How can an antibody grip a patch where acidic side chains, lysines and an exposed loop lie close together? Burying polar groups costs them their water, so the binder must offer suitable partners while fitting the surface. The target is a bacterial HTH cro/C1-type domain-containing protein, and the binder is an antibody Fv.

Target: MSTETIGEKLRHIREEKELPLRKVAALLDIDVAILSKMERGERRITKEVVLKLADIYGYNADDLLVSFLSDKILYEIQDEDLGIEALKVAEERAKYIKANKKK

Starting design: VH: QVQLVQSGAEMKKPGASVKVSCKASGYPITDGHIHWVRQAPGQGLEWMGWINPKIDLTNYAQKFQDWVTMTRDTSINTAYMELRLRSDDTAVYYCARPLSETHPLVLDDWGQGTLVTVSS VL: DIQMTQSPSFLSASVGDRVTITCRASQGIYKFVAWYQQKPGKAPKLLIYAAKKLQRGVPSRFGGSGSGTEFTLTISSLQPEDFATYYCQQDKGSYLTFGPGTKVEIK

The predicted pose of the binder on its target:
Amino acid sequence: MSTETIGEKLRHIREEKELPLRKVAALLDIDVAILSKMERGERRITKEVVLKLADIYGYNADDLLVSFLSDKILYEIQDEDLGIEALKVAEERAKYIKANKKK
Amino acid sequence: QVQLVQSGAEMKKPGASVKVSCKASGYPITDGHIHWVRQAPGQGLEWMGWINPKIDLTNYAQKFQDWVTMTRDTSINTAYMELRLRSDDTAVYYCARPLSETHPLVLDDWGQGTLVTVSS
Amino acid sequence: DIQMTQSPSFLSASVGDRVTITCRASQGIYKFVAWYQQKPGKAPKLLIYAAKKLQRGVPSRFGGSGSGTEFTLTISSLQPEDFATYYCQQDKGSYLTFGPGTKVEIK
Repeated sequence: MSTETIGEKLRHIREEKELPLRKVAALLDIDVAILSKMERGERRITKEVVLKLADIYGYNADDLLVSFLSDKILYEIQDEDLGIEALKVAEERAKYIKANKKK
Repeated sequence: QVQLVQSGAEMKKPGASVKVSCKASGYPITDGHIHWVRQAPGQGLEWMGWINPKIDLTNYAQKFQDWVTMTRDTSINTAYMELRLRSDDTAVYYCARPLSETHPLVLDDWGQGTLVTVSS
Repeated sequence: DIQMTQSPSFLSASVGDRVTITCRASQGIYKFVAWYQQKPGKAPKLLIYAAKKLQRGVPSRFGGSGSGTEFTLTISSLQPEDFATYYCQQDKGSYLTFGPGTKVEIK
């Protein structure tokens, strides 16, 4: 399990495919500087950008979305002593809620 | 109606190259990736890689990295797989396209397959 | 690379039987599994994706389940047209791997 952020993960995928930052930024219709900051974790990455990059890079979008959501969760709990315990409780509550939804 | 139609069977010798074509109809080939998968006689499926025809980006399985070249010609809506052949490369070669943009590695539409026979 | 195994490699069954095929991944892949059916001389046909989602046009007797490292394909009542080879496939990340296949034959 990696400790990399979603931005760092996307950077590694881009670099593995030897794609220049400028080319990907153009495909996203955003500034090169903005994409650079997103990859370094200095600017927030939206779900929409994650999905567009999944398509460009031929990467499973749901896999990237798990990493994206994981980052958001970790940001909220990273400085909380009880963060891991809260995650355990949240998981159990989510399972219970899902099991009790009628389809 | 999506179709992928591949070029016909080939007979080759070790050391030669083969270039298999995959012509798409019913959609522009730039709308999604094209995968190549092979199957040796009596054997399982083996993924070779994909091309993103929109941006000419390729992603090869490690086994094929130095042996395969995937290209496309968007003006005739066609993808190509070129392989430098060895004696154990006899197989049926398939092209396929993904289910959706969010499932680029789940293969929905497949070509009919191209038998490439390598004999000395 | 993520390796996929399947069991059994081969099974013999009668029309109407319930058939279960198991696929295992070498590491956790969440729900990122697809299942394909292949008849002799034909290209594979997608049956299931995301472990349990049935592809359009696939009969409801086919079902998928599992998560993590172990996944199953079930045919609730085997029909004559279901005699084929079945492959699982992982789609985590940007590379894909097929399992070795399970051949289902008529008893």

All structures, and every gain, loss or neutral effect, are computational estimates rather than measurements. Numbering runs sequentially along each chain. Each mutant is built on and compared with the reference, the best design so far.

Problem: Does heavy-chain p.Glu101Ser make the binder stick better to the target?

Solution: Yes, predicted binding improves. In CDR-H3, Glu101 presses its negative charge against target Asp55. Serine keeps the contact without the charge, which probably relieves repulsion. This mutant becomes the reference.

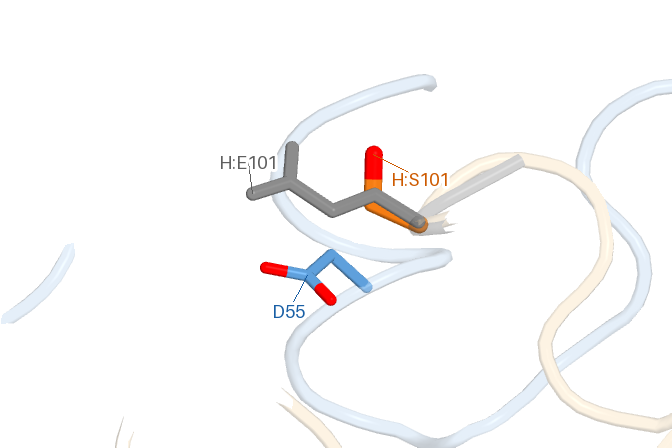
Heavy-chain p.Glu101Ser beside target Asp55, with the old side chain gray, the new one orange and target residues blue. In every panel, a dashed line is a polar contact in that particular model; the discussion ignores those that don't recur across predictions.

Problem: Predict the consequence of heavy-chain p.Ile55Arg and p.Thr102His for target engagement.

Solution: Probably weaker engagement. In CDR-H2, Arg55 trades isoleucine's hydrophobic contact with target Leu27 for a salt bridge to target Asp55, and neighbouring contacts shift. His102 adds a hydrogen bond to target Asp62. The new polar bonds may not repay the disturbed packing. Neither mutation is kept.

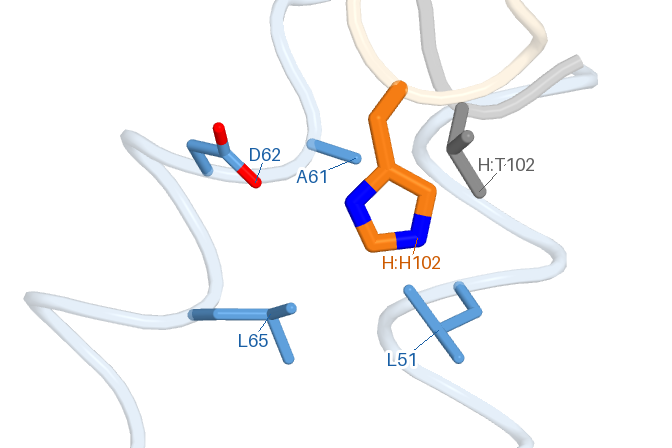
Heavy-chain p.Thr102His with target Leu51, Ala61, Asp62 and Leu65.

Problem: Is the interaction likely to be reinforced by heavy-chain p.Thr102Arg and light-chain p.Ser94Asp?

Solution: Yes, likely reinforced. Arg102 keeps threonine's backbone hydrogen bond to target Ala61, reaches target Leu51 and forms a salt bridge with target Asp62. In CDR-L3, Asp94 pairs with target Lys17, although it sits near target Glu16, which loses its bond to light-chain Tyr95. Charge matching plausibly outweighs that cost. Both mutations join the reference.

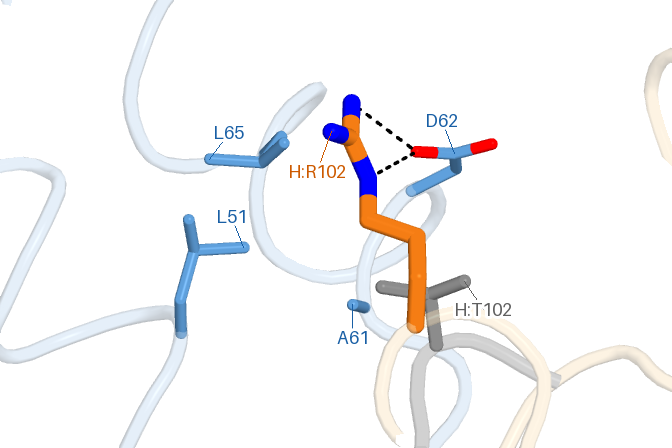
Heavy-chain p.Thr102Arg with target Leu51, Ala61, Asp62 and Leu65.

Problem: Do light-chain p.Lys52Arg and p.Lys92Asn reduce affinity?

Solution: Yes, predicted affinity decreases. In CDR-L2, Lys52 lies near target Lys98, whereas arginine makes no lasting contact. Short, neutral Asn92 cannot reproduce lysine's salt bridge to target Asp63, the likelier source of the loss. The reference stands.

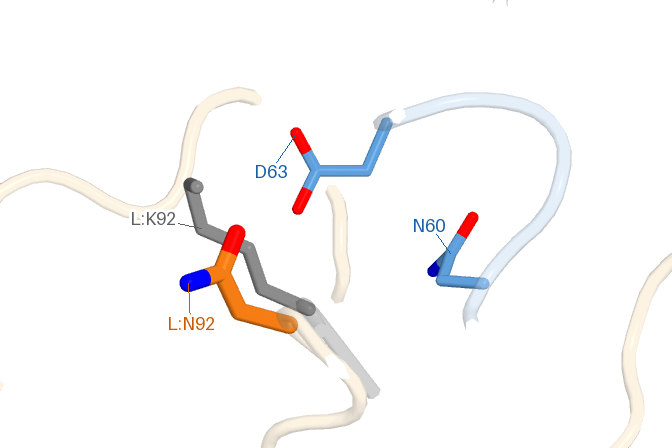
Light-chain p.Lys92Asn with target Asn60 and Asp63.

Problem: Does light-chain p.Lys52Ser alone improve binding?

Solution: No, predicted binding stays roughly where it was. Serine removes the like charge near target Lys98 and adds no contact, suggesting that this repulsion costs little. The mutation is not kept.

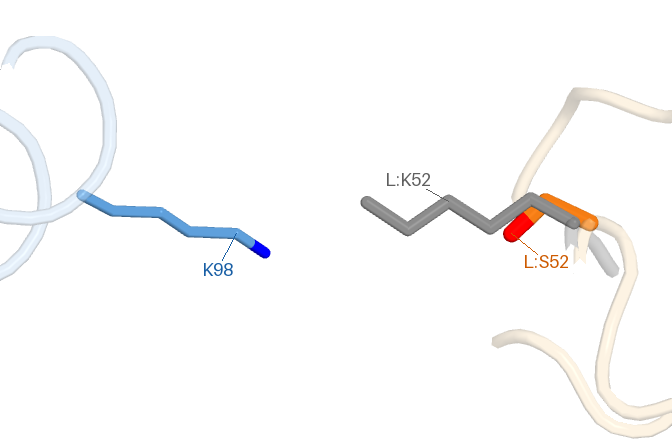
Light-chain p.Lys52Ser with target Lys98.

Problem: Predict how heavy-chain p.Leu105Gly and light-chain p.Phe32Leu affect engagement.

Solution: Probably much weaker engagement. In CDR-L1, Phe32 covers target Asn60, Asp62 and Asp63, while leucine reaches only Asn60. Gly105 gives up a glancing contact and may loosen CDR-H3, where Arg102 loses its backbone bond to target Ala61. Both mutations are dropped.

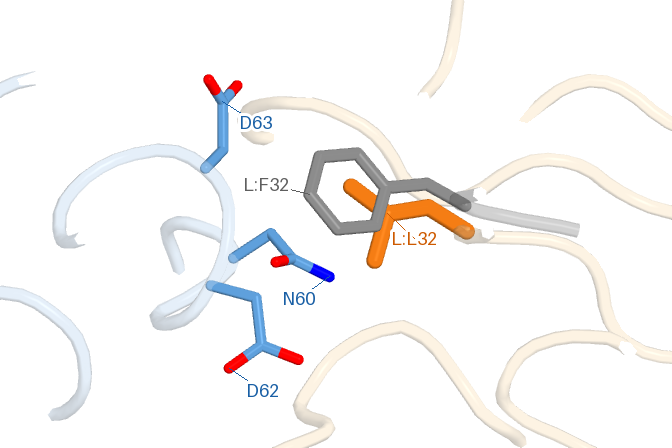
Light-chain p.Phe32Leu with target Asn60, Asp62 and Asp63.

Problem: Are heavy-chain p.Ser101Glu and light-chain p.Asp94Ser likely to reinforce the interaction?

Solution: No, it is likely undermined. These reversions restore the like charge beside target Asp55 and remove the salt bridge to target Lys17. Light-chain Tyr95 regains its bond to target Glu16, apparently without compensating. The reference stands.

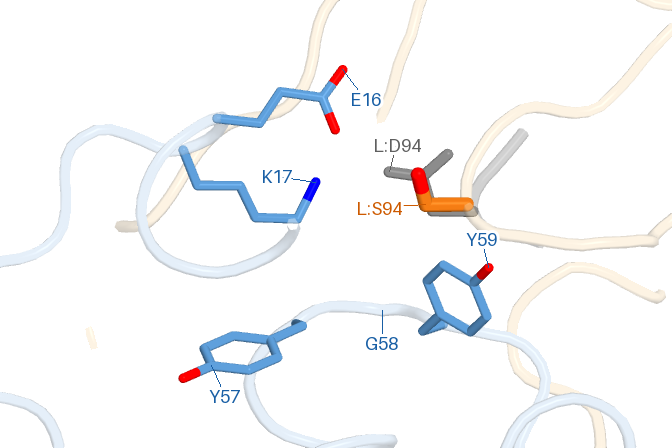
Light-chain p.Asp94Ser with target Glu16, Lys17, Tyr57, Gly58 and Tyr59.

Problem: Do heavy-chain p.His33Leu and p.Pro104Lys reduce affinity?

Solution: No, predicted affinity increases. Like proline, Lys104 rests on target Gly58 and Tyr59, but it also reaches target Ala54 and forms a salt bridge with target Asp55. In CDR-H1, Leu33 still touches target Gly58 but loses histidine's bond to the target Asp55 backbone, which heavy-chain Asn52 now binds. The new charge pair may contribute, though neither mutation is tested alone. Both join the reference.

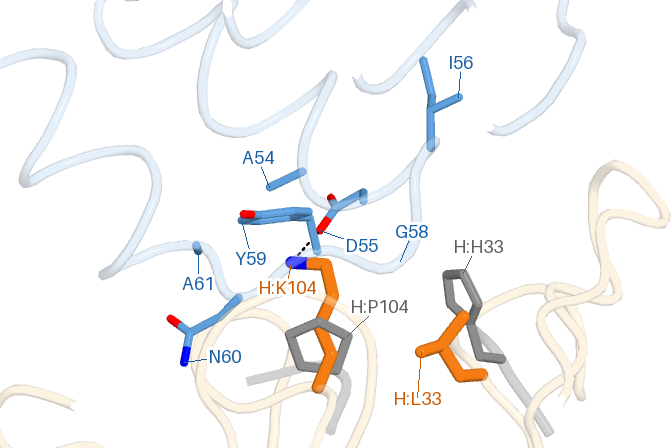
Heavy-chain p.Pro104Lys and p.His33Leu with target Ala54 to Ile56 and Gly58 to Ala61.

Problem: Does light-chain p.Asp91Gly make the binder stick better?

Solution: No, predicted binding is about the same. Glycine loses aspartate's side-chain hydrogen bond to target Asn60 but keeps the backbone bond, so the side chain appears dispensable. The reference retains Asp91.

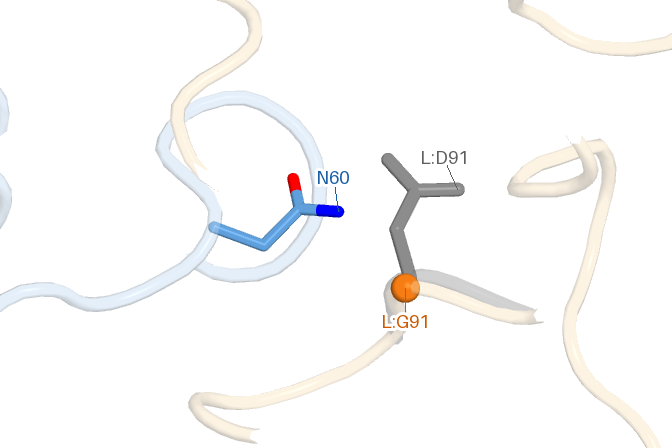
Light-chain p.Asp91Gly with target Asn60.

Problem: Predict the consequence of heavy-chain p.Ile55His and p.Asn59Ser for engagement.

Solution: Probably weaker engagement. His55 meets target Leu27 and Ile56 as isoleucine does, and Ser59, like asparagine, only grazes target Lys17. The direct contacts explain little, though polar histidine may suit hydrophobic neighbours poorly, and some packing elsewhere is lost. Neither mutation is kept.

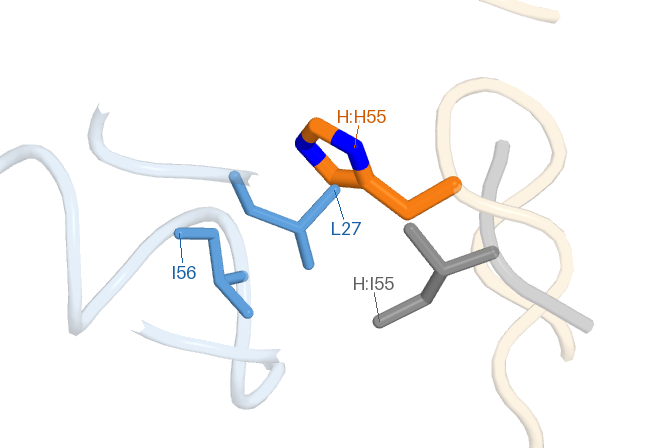
Heavy-chain p.Ile55His with target Leu27 and Ile56.

Problem: Is the interaction likely to be reinforced by light-chain p.Phe32Asn and p.Asp91Phe?

Solution: No, likely undermined. Asn32 hydrogen-bonds to target Asn60 but abandons the ring's packing over target Asn60, Asp62 and Asp63. Phe91 keeps only its backbone bond to target Asn60, so the added ring does not seem to replace the lost one. Both mutations are dropped.

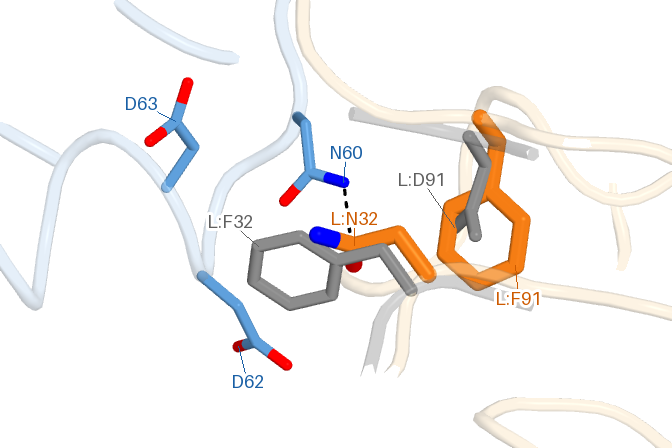
Light-chain p.Phe32Asn and p.Asp91Phe with target Asn60, Asp62 and Asp63.

Problem: Does light-chain p.Phe32Asn alone reduce affinity?

Solution: Yes, predicted affinity decreases. A hydrogen bond to target Asn60 again replaces broad packing, and light-chain Tyr30 and Gly93 lose contacts with target Val66 and Asp63, respectively. Even this polar patch seems to prefer a flat ring. Phe32 stays.

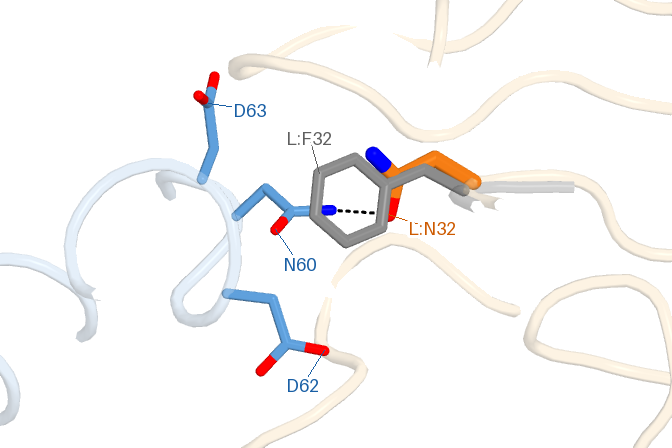
Light-chain p.Phe32Asn with target Asn60, Asp62 and Asp63.

Problem: Do heavy-chain p.Lys104Trp and light-chain p.Gly93Arg improve binding?

Solution: No, predicted binding is far worse. Trp104 touches target Asp55 but loses lysine's salt bridge and wider packing. Arg93 gains contact with target Tyr59 but loses glycine's backbone bond to target Asp63. Added bulk may fit poorly at either site. The reference stands.

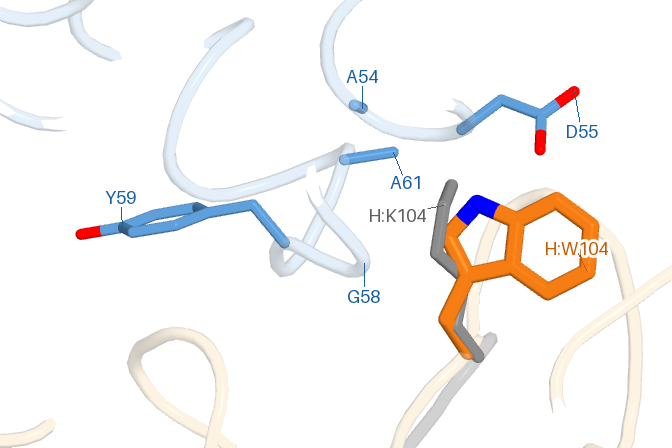
Heavy-chain p.Lys104Trp with target Ala54, Asp55, Gly58, Tyr59 and Ala61.

Problem: Predict how heavy-chain p.Ser101Thr and light-chain p.Asp91Gly affect engagement.

Solution: Probably little change. Threonine, small and neutral like serine, only brushes target Asp55 and Ala61. Gly91 again keeps its backbone bond to target Asn60. Light-chain Gly93 loses its bond to target Asp63, perhaps offset by a new one from the light-chain Lys92 backbone to target Asn60. Neither mutation is kept.

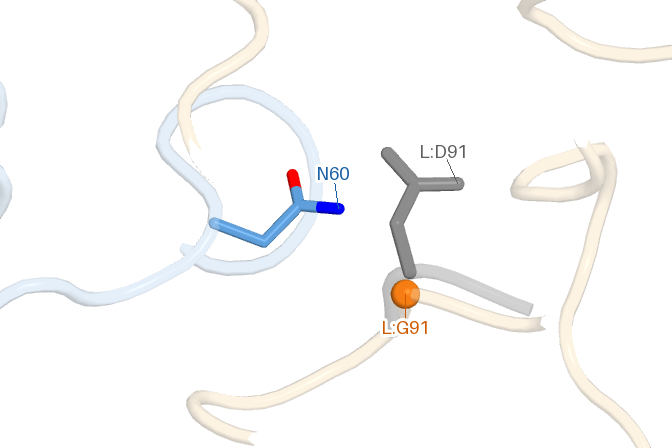
Light-chain p.Asp91Gly with target Asn60.

Problem: Are heavy-chain p.Leu33His and light-chain p.Tyr30Arg likely to reinforce the interaction?

Solution: No, it is likely undermined. Arg30 keeps tyrosine's contact with target Val66 and adds a salt bridge to target Asp63. His33 still touches target Gly58, but heavy-chain Asn52 and Ile55 lose their contacts with target Asp55 and Ile56, respectively. Those losses may outweigh the bridge. Both mutations are dropped.

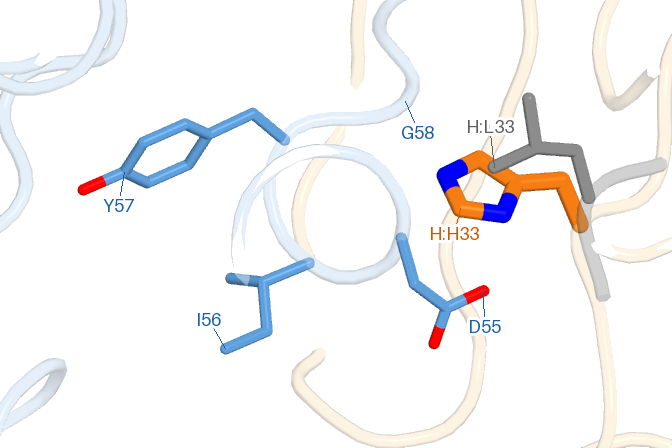
Heavy-chain p.Leu33His with target Asp55, Ile56, Tyr57 and Gly58.

Problem: Do heavy-chain p.Leu105Ile and light-chain p.Gly93Leu reduce affinity?

Solution: Yes, predicted affinity falls sharply. Ile105 loses leucine's packing against target Asn60. Leu93, like arginine earlier, touches target Tyr59 but forfeits the backbone bond to target Asp63. A side chain here may crowd the loop, although position 93 is never changed alone. The reference stands.

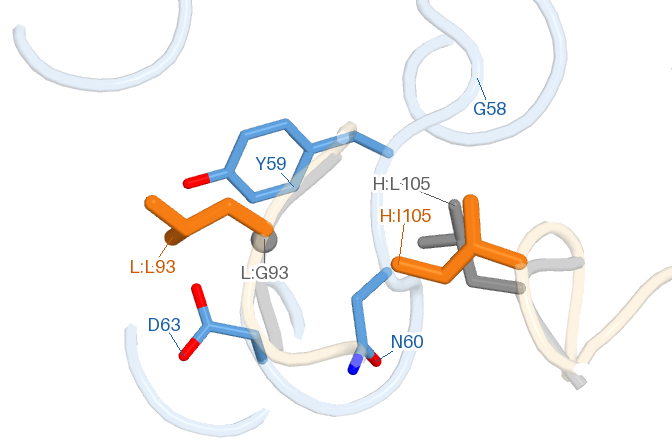
Light-chain p.Gly93Leu and heavy-chain p.Leu105Ile with target Gly58, Tyr59, Asn60 and Asp63.

Problem: Do heavy-chain p.Asp56Gly and light-chain p.Lys52Ser make the binder stick better?

Solution: No, predicted binding hardly moves. Heavy-chain position 56 has no lasting target contact with either residue. Ser52 removes a like charge, now near target Lys102, again without evident benefit. Neither mutation is kept.

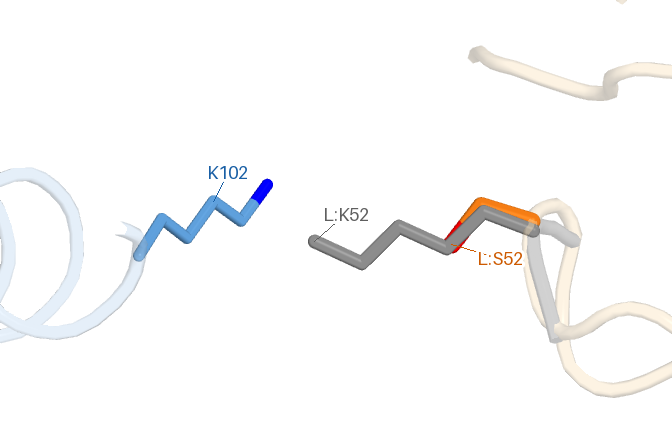
Light-chain p.Lys52Ser with target Lys102.

Problem: Predict the consequence of heavy-chain p.Asn59Tyr for engagement.

Solution: Probably no real change. Where asparagine skims target Lys17, tyrosine lies against target Glu16 and Lys17 and hydrogen-bonds to Glu16. The contacts do not explain why this brings no gain. Asn59 stays.

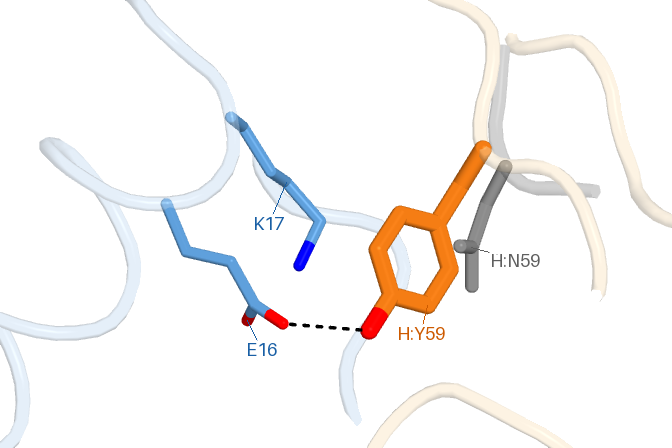
Heavy-chain p.Asn59Tyr with target Glu16 and Lys17.

The best design carries heavy-chain p.His33Leu, p.Glu101Ser, p.Thr102Arg and p.Pro104Lys, plus light-chain p.Ser94Asp. It is predicted to bind far better than the starting design, with a confidently modelled interface.

Final design: VH: QVQLVQSGAEMKKPGASVKVSCKASGYPITDGLIHWVRQAPGQGLEWMGWINPKIDLTNYAQKFQDWVTMTRDTSINTAYMELRLRSDDTAVYYCARPLSSRHKLVLDDWGQGTLVTVSS VL: DIQMTQSPSFLSASVGDRVTITCRASQGIYKFVAWYQQKPGKAPKLLIYAAKKLQRGVPSRFGGSGSGTEFTLTISSLQPEDFATYYCQQDKGDYLTFGPGTKVEIK

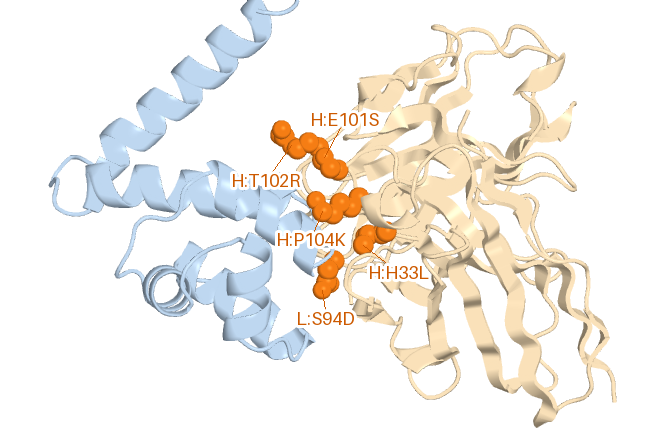
The whole final complex, with the target pale blue, the binder pale orange and side chains that differ from the start as orange spheres.

For this target, the predictions favor matched charges around a close fit to its Gly58 to Asn60 loop. Heavy-chain Lys104 and Arg102 and light-chain Lys92 meet target Asp55, Asp62 and Asp63, respectively, while light-chain Asp94 meets target Lys17. Heavy-chain position 101 is best small and neutral.

The favored packing comes from an aromatic ring at light-chain position 32 and aliphatic side chains at heavy-chain positions 33, 55 and 105, with glycine at light-chain position 93 bonding through its backbone. Of these, only the ring is tested alone. Light-chain positions 52 and 91 and heavy-chain positions 56 and 59 tolerate some change.

The predictions argue against an acid facing target Asp55, against bulk at light-chain position 93 or heavy-chain position 104, and against trading established packing for an extra polar bond.